The starting design is an 80-residue minibinder that lays two helices against a bacterial HicB family antitoxin from a type II toxin-antitoxin system.

Target sequence: MEYKGFVAQIDYDADVDSFCGCVVNMSSPVTFYGKTTAELRQEFARSVDIWFEVCRERGIEPEKPYSGRLTVRMTPEIHRMIAAAAAVSGKSLNTWAVDALKDSATHV

Starting binder: QKLKDLSKKERKIVKKMLKRLEKKFKKIFREYIKKGDISEATYKVQKARSYAFSFIEENPKEFVRLKSPEKVLKKFEKYL

Here is the predicted structure of the unmutated complex.
């Protein structure tokens, strides 16, 4: 489910017999509930808009939604190197690259 | 300063306190849903959560000094 570039994962919440949405490409905890798909879309949009309203009122810049897609340019030699590393590891090239980027991003 | 300017140990403490605060907001959200008031729950609960989390992001050392996520919840309970 998508709104203004944000993506939500929907799960069933048995405690209230309703569906709970959680925005996955946002560090702020934006959640919403709904019992139908129409209600979920409405409450999703409202929850994101409320976060933007609060950001505007507080004078802070809201997060940009990241698609999770990235294009990188590299030399043919580097491309060959990472393809070989992925194959040795039993991973697809994409999985290997994501794991490597995650490790590098967490070392600061 | 900001949350990202904290040490790794300080960030871990803040994350723990944020999880406790999120549990409290989820409990309140469920109370509204049990009344059949999902639209009102979104407005009130999401607004209160948004203010609380933005305060913490901008004032992480003050949040740590409070030592209680309940005190943060009380600051923003007027939206509930």
């Amino acid at each position: 489910m998508e709104y203004k570039g944000f993506v939500a994962q929907i799960d069933y919440d048995a405690d209230v017999d309703s569906f709970c949405g959680c925005v996955v490409n946002m560090s702020s905890p934006v959640t919403f509930y709904g019992k139908t798909t129409a209600e979920l879309r409405q409450e999703f949009a409202r929850s994101v808009d409320i976060w933007f309203e609060v950001c505007r009122e507080r004078g802070i810049e809201p997060e940009k939604p990241y698609s999770g897609r990235l294009t990188v340019r590299m030399t043919p030699e580097i491309h060959r190197m990472i393809a070989a590393a992925a194959a040795v590891s039993g991973k697809s090239l994409n999985t290997w690259a994501v794991d490597a980027l995650k490790d590098s991003a967490t070392h600061v | 300063q900001k949350l990202k300017d904290l040490s790794k140990k300080e960030r871990k403490i803040v994350k723990k306190m944020l999880k406790r605060l999120e549990k409290k907001f989820k409990k309140i959200f469920r109370e509204y849903i049990k009344k059949g008031d999902i639209s009102e729950a979104t407005y009130k609960v999401q607004k209160a959560r948004s203010y609380a989390f933005s305060f913490i992001e901008e004032n992480p050392k003050e949040f740590v000094r409070l030592k209680s996520p309940e005190k943060v919840l009380k600051k923003f309970e007027k939206y509930l």

The binder's first helix covers the target's strand residues Thr31 to Tyr33 and pairs with its Asp13 and Asp15. The second follows the target's helical surface from Glu39 to Arg58. All structures and binding effects here, however plausible, are computed rather than measured. Each mutation is made in the binder, on the current lead, which is initially the starting design.

## Glu58 to Gln

Binder Glu58 forms a salt bridge with target Arg58. Does Glu58 to Gln compromise binding?

No, predicted binding is intact. Gln58 hydrogen-bonds to the backbone of target Arg58 and touches Ile60, which may offset the lost charge pair. The current lead stays.

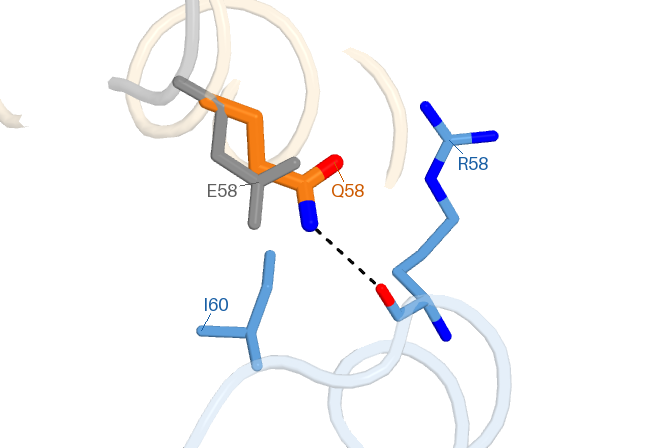
Glu58 to Gln, with the old side chain gray, the new one orange, and target Arg58 and Ile60 blue. Dashes in these pictures mark polar contacts in a single prediction; a bond that most other predictions lack is treated as absent in the text.

## Thr42 to Ile

Binder Thr42 hydrogen-bonds to target Glu43 and rests against Ser47. Would you regret ordering Thr42 to Ile?

Probably; predicted binding gets far worse. The mutant cannot be placed reliably on the target. Isoleucine is bulkier and has no hydroxyl, so it likely suits this polar spot poorly.

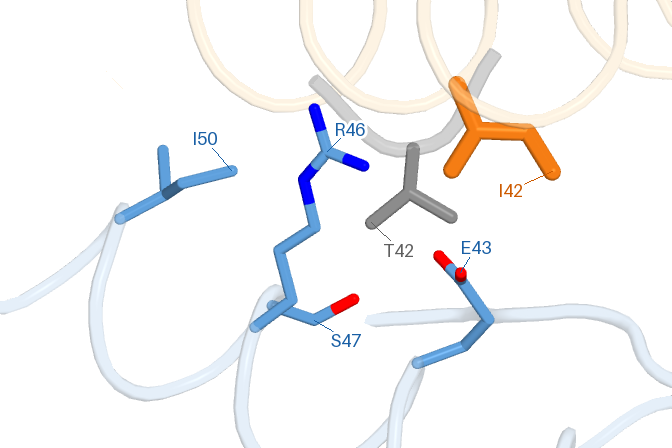
Thr42 to Ile beside target Glu43, Arg46, Ser47 and Ile50.

## Phe29 to Ile

Binder Phe29 lies across target Thr31, Phe32 and Tyr33. Does Phe29 to Ile damage binding?

It doesn't; modelled binding is stable. Ile29 keeps only the Tyr33 contact, but new hydrogen bonds from binder Gln46 to the target backbone may compensate. The mutation is not kept.

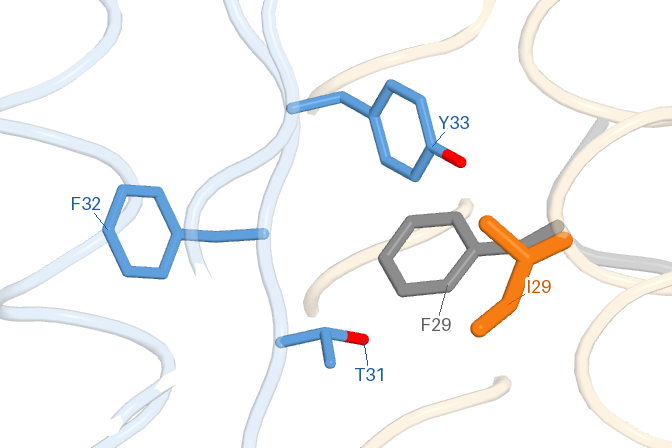
Phe29 to Ile beside target Thr31, Phe32 and Tyr33.

## Tyr43 to Phe

Binder Tyr43 only grazes target Arg46 and Ile50. Is binding tighter, looser or the same with Tyr43 to Phe?

About the same, by prediction. Phenylalanine brushes the same residues, suggesting that the hydroxyl adds little. Tyrosine stays.

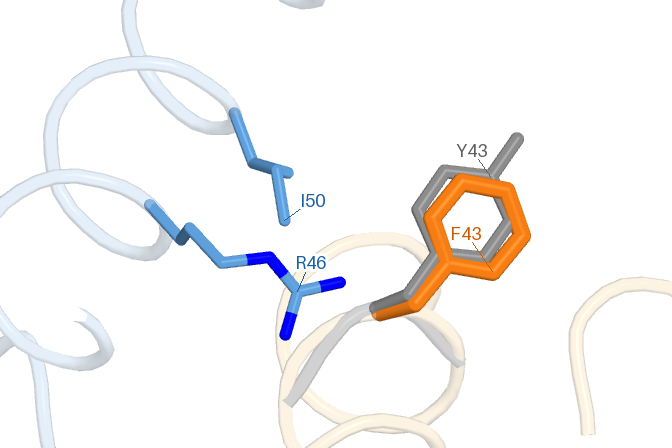
Tyr43 to Phe near target Arg46 and Ile50.

## Lys26 to Val

Binder Lys26 lightly touches target Asp13, Cys20 and Tyr33. Does the Lys26 to Val mutant lose or gain affinity?

Neither is predicted. Valine skims only Tyr33, so the lysine's faint contacts seem dispensable. The current lead is unchanged.

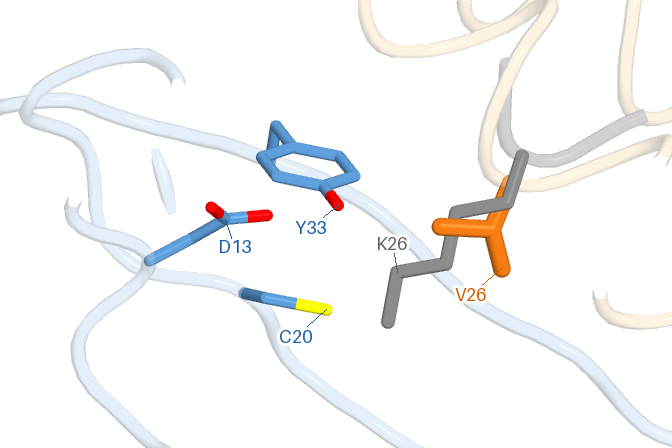
Lys26 to Val near target Asp13, Cys20 and Tyr33.

## Thr42 to Ser

Binder Thr42 meets target Glu43 and Ser47. Does Thr42 to Ser reduce binding?

Yes, it reduces predicted binding. Serine keeps the hydrogen bond to Glu43 but loses contact with Ser47. Together with the isoleucine mutant, this suggests that threonine's hydroxyl and methyl both matter.

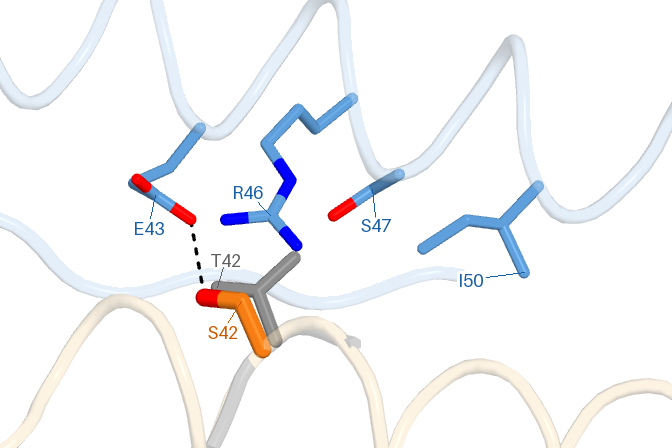
Thr42 to Ser beside target Glu43, Arg46, Ser47 and Ile50.

## Glu57 to Met

Binder Glu57 just reaches target Ser28. Does Glu57 to Met compromise binding?

It doesn't; it strengthens predicted binding, and this mutant becomes the current lead. Met57 has no lasting target contact, so the benefit may be indirect. Binder Phe53 gains contact with target Ser27 and Ser28, while binder Gln46 replaces Arg49 in bonding to the backbone of target Pro29. Shedding a negative charge may also help against an acidic target.

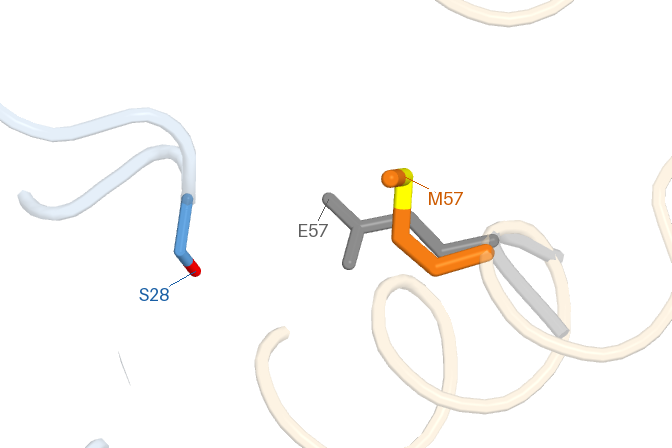
Glu57 to Met near target Ser28.

## Arg49 to Met

Binder Arg49 leans on target Pro29 and hydrogen-bonds to Thr31. Would you regret ordering Arg49 to Met?

No, it improves predicted binding and joins Met57 in the current lead. Met49 still touches Pro29, whose nonpolar ring may prefer an uncharged neighbor. Binder Gln46 also gains a hydrogen bond to target Ser47, and binder Tyr43 settles against target Ile50, although binder Phe53 loses its newly gained contacts.

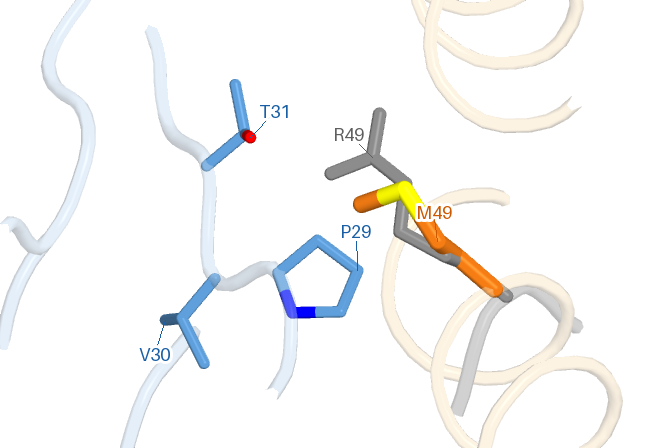
Arg49 to Met beside target Pro29, Val30 and Thr31.

## Phe29 to Gln

Binder Phe29 now covers target Thr31 and Tyr33. Does Phe29 to Gln damage binding?

It does; modelled binding suffers. Glutamine still touches Tyr33 and hydrogen-bonds to Thr31's side chain and backbone, but those bonds may not repay the cost of stripping water from its amide.

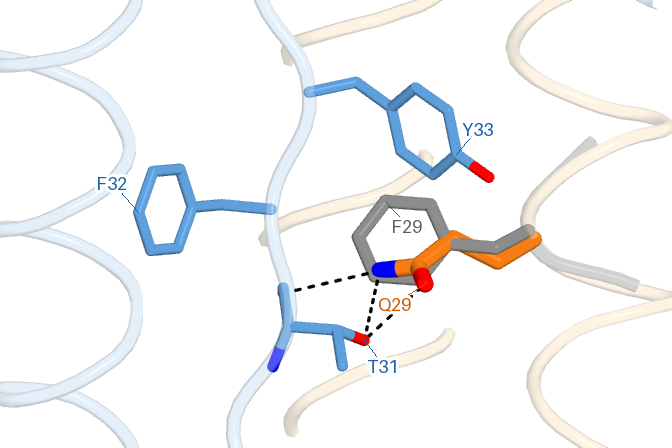
Phe29 to Gln beside target Thr31, Phe32 and Tyr33.

## Arg30 to Lys

Binder Arg30 forms salt bridges with target Asp13 and Asp15 and touches Val16. What is your verdict on Arg30 to Lys: tighter, looser or the same?

About the same, as computed. Lysine keeps both bridges and the Val16 contact, so either positive side chain seems adequate. Arginine stays.

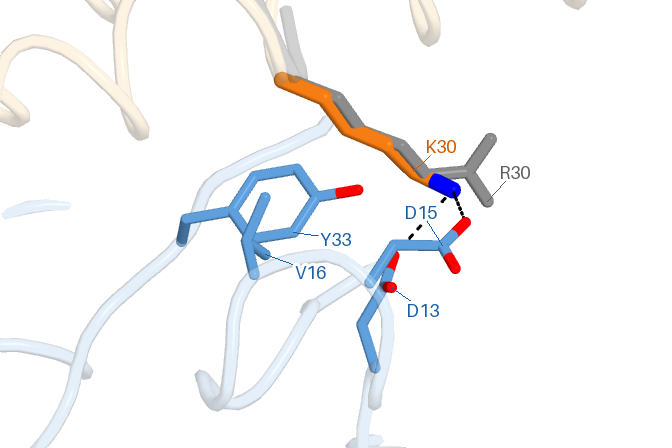
Arg30 to Lys beside target Asp13, Asp15, Val16 and Tyr33.

## Phe53 to Leu

Binder Phe53 sits against target Pro29. Does the Phe53 to Leu mutant lose or gain affinity relative to the current lead?

It loses predicted affinity. Leucine touches target Ser28, Pro29 and Trp51, but binder Ser54 loses its hydrogen bond to target Arg58. A flat aromatic face may suit proline better than a branched chain does.

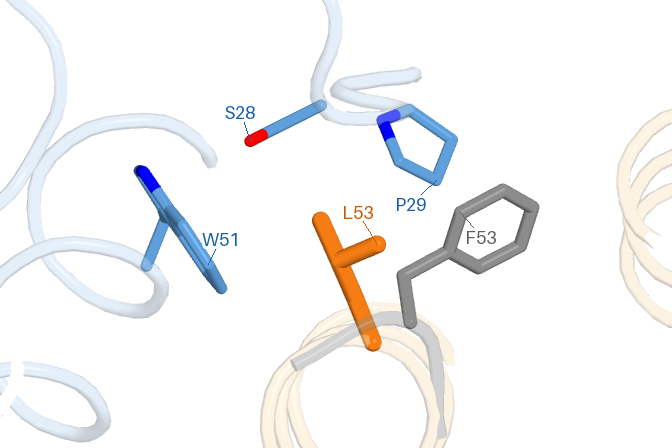
Phe53 to Leu beside target Ser28, Pro29 and Trp51.

## Ser39 to Ala

Binder Ser39 hydrogen-bonds to target Arg46 through both backbone and side chain. Does Ser39 to Ala reduce binding?

No, predicted binding holds. The backbone bond survives and appears to be enough. The current lead keeps serine.

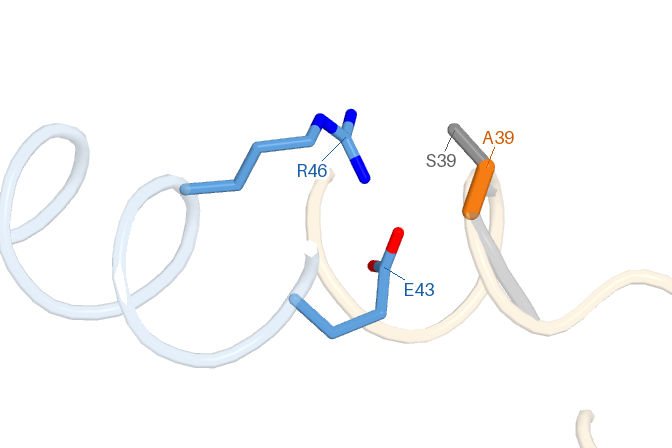
Ser39 to Ala beside target Glu43 and Arg46.

## Ser50 to Arg

Binder Ser50 nestles against target Trp51 and Val54. Does Ser50 to Arg compromise binding?

Yes, predicted binding is severely compromised. Arginine keeps those contacts and hydrogen-bonds to target Ser28 and the Pro29 backbone, but binder Gln46 loses its hold on target Pro29 and Val30. The long, charged chain probably crowds this site.

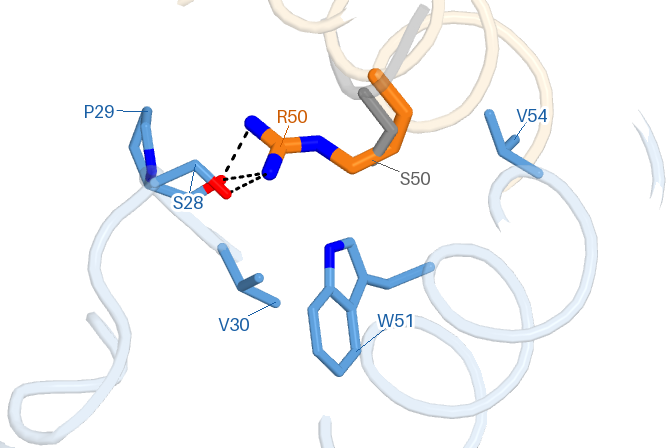
Ser50 to Arg among target Ser28, Pro29, Val30, Trp51 and Val54.

## Tyr43 to Gln

Binder Tyr43 now rests on target Ile50. Is Tyr43 to Gln a mutant you would regret ordering?

Not really; expected binding is about unchanged. Glutamine only brushes target Arg46 and Ile50, so the ring seems optional. The mutation is not carried forward.

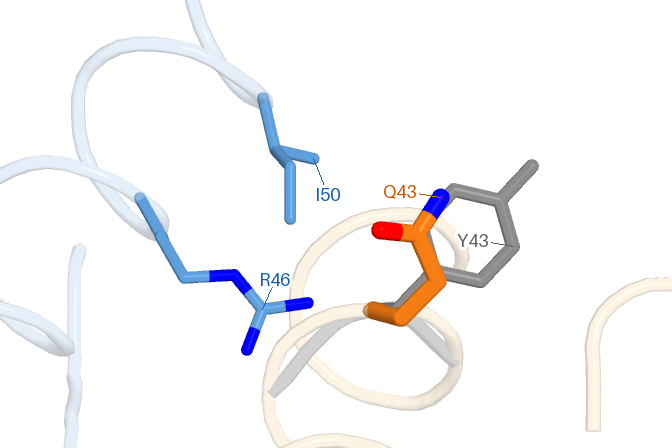
Tyr43 to Gln near target Arg46 and Ile50.

## Phe53 to Arg

The ring of binder Phe53 contacts target Pro29. Does Phe53 to Arg damage binding?

It does; computed binding suffers. Arginine reaches target Ser28 and Trp51 and hydrogen-bonds to the Pro29 backbone. As with leucine, extra contacts apparently cannot replace the aromatic ring.

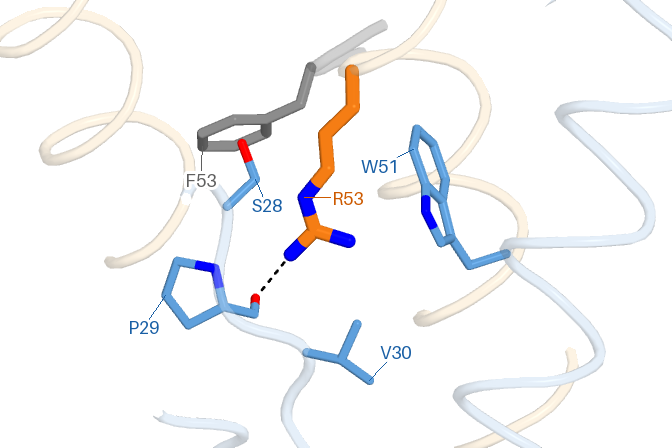
Phe53 to Arg beside target Ser28, Pro29, Val30 and Trp51.

## Phe29 to Leu

Binder Phe29 presses on target Thr31 and Tyr33. Does Phe29 to Leu leave binding tighter, looser or the same?

Looser, by prediction. Leucine keeps both contacts, though others lapse, including binder Arg30 against target Val16. The contacts do not clearly explain why it fares worse than isoleucine does in the starting design.

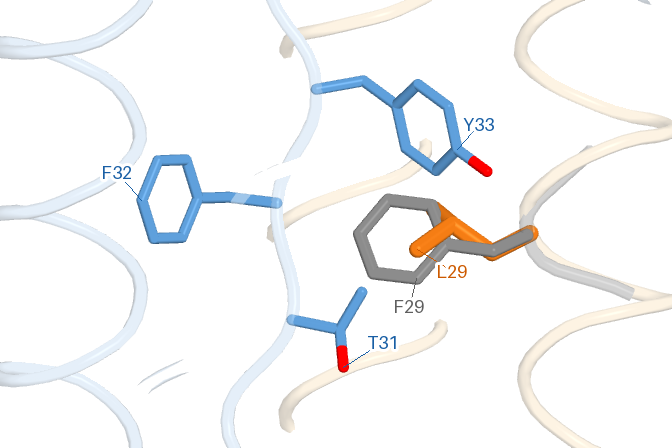
Phe29 to Leu beside target Thr31, Phe32 and Tyr33.

## Ser39 to Gly

Binder Ser39 holds target Arg46 with its hydroxyl and backbone. Does the Ser39 to Gly mutant lose or gain affinity?

Neither gain nor loss is predicted. Like alanine, glycine preserves the backbone bond, again suggesting that the side chain matters little. Serine remains.

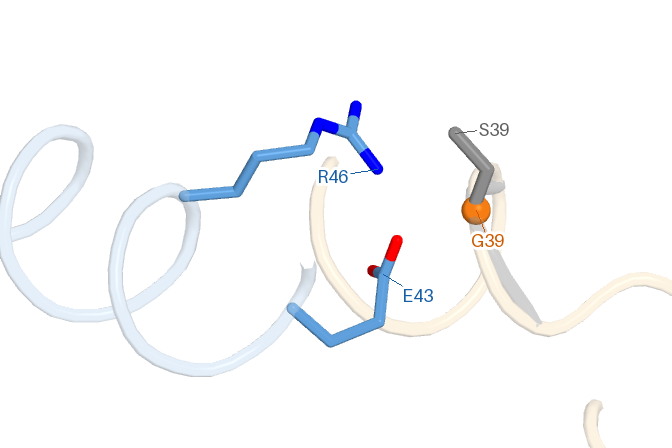
Ser39 to Gly beside target Glu43 and Arg46.

## Phe29 to His

Binder Phe29 spans target Thr31 and Tyr33. Does Phe29 to His reduce binding?

No, modelled binding holds. Histidine touches only Tyr33, which also gains a hydrogen bond from binder Lys26. Its flat ring may stand in for phenylalanine's. The current lead stays.

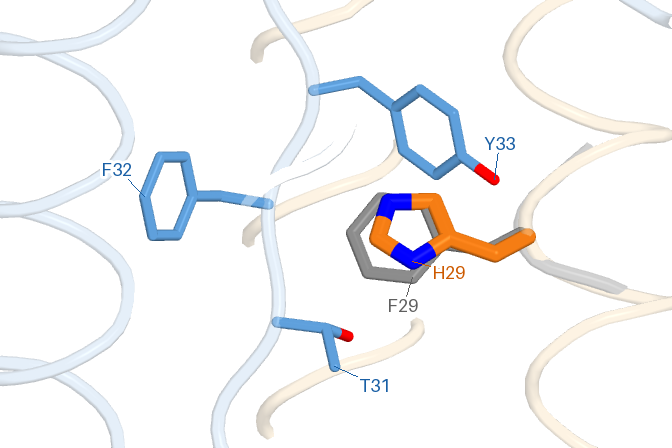
Phe29 to His beside target Thr31, Phe32 and Tyr33.

## Tyr51 to Asn

Binder Tyr51 lies against target Val54 and Arg58 and hydrogen-bonds to Glu57. Does Tyr51 to Asn compromise binding?

No, predicted binding is intact. Asparagine touches Val54 and hydrogen-bonds to Arg58, while binder Lys47 forms a salt bridge with target Glu57, perhaps making up for the tyrosine. The mutation is not kept.

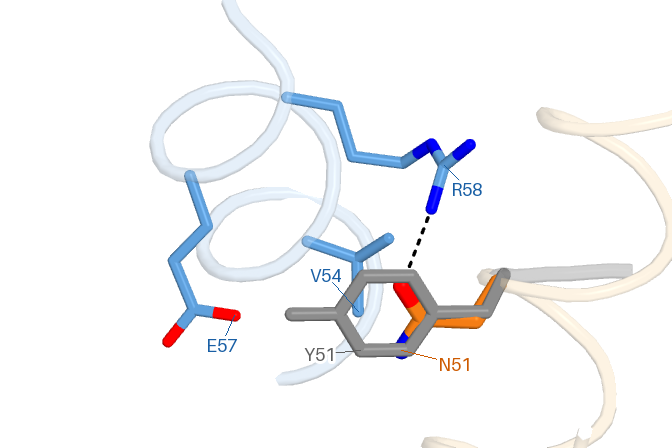
Tyr51 to Asn beside target Val54, Glu57 and Arg58.

## What this target wants

The best design combines Glu57 to Met with Arg49 to Met and is predicted to bind far better than the start, with a confidently modelled interface.

Final binder: QKLKDLSKKERKIVKKMLKRLEKKFKKIFREYIKKGDISEATYKVQKAMSYAFSFIMENPKEFVRLKSPEKVLKKFEKYL

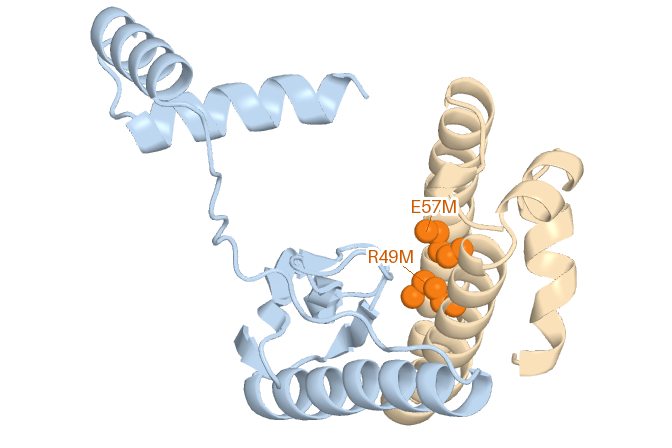
The final complex, with the target pale blue, the binder pale orange, and binder Met49 and Met57 as orange spheres.

Around target Pro29, the predictions favor nonpolar cover from binder Met49 and an aromatic Phe53, with binder Gln46, itself untested, bonding to the nearby backbone. They also favor methionine over glutamate at binder position 57, despite its lack of steady contact. Along the target's helical surface, they favor threonine at binder position 42 and a small residue at 50. On the binder's first helix, either arginine or lysine at 30 serves the target's aspartates, and phenylalanine suits 29, with histidine and isoleucine comparable where tried.

Binder positions 26, 39, 43, 51 and 58 tolerate the mutations tested. The predictions argue against glutamine or leucine at 29, serine at 42, and leucine or arginine at 53, and most strongly against isoleucine at 42 and arginine at 50.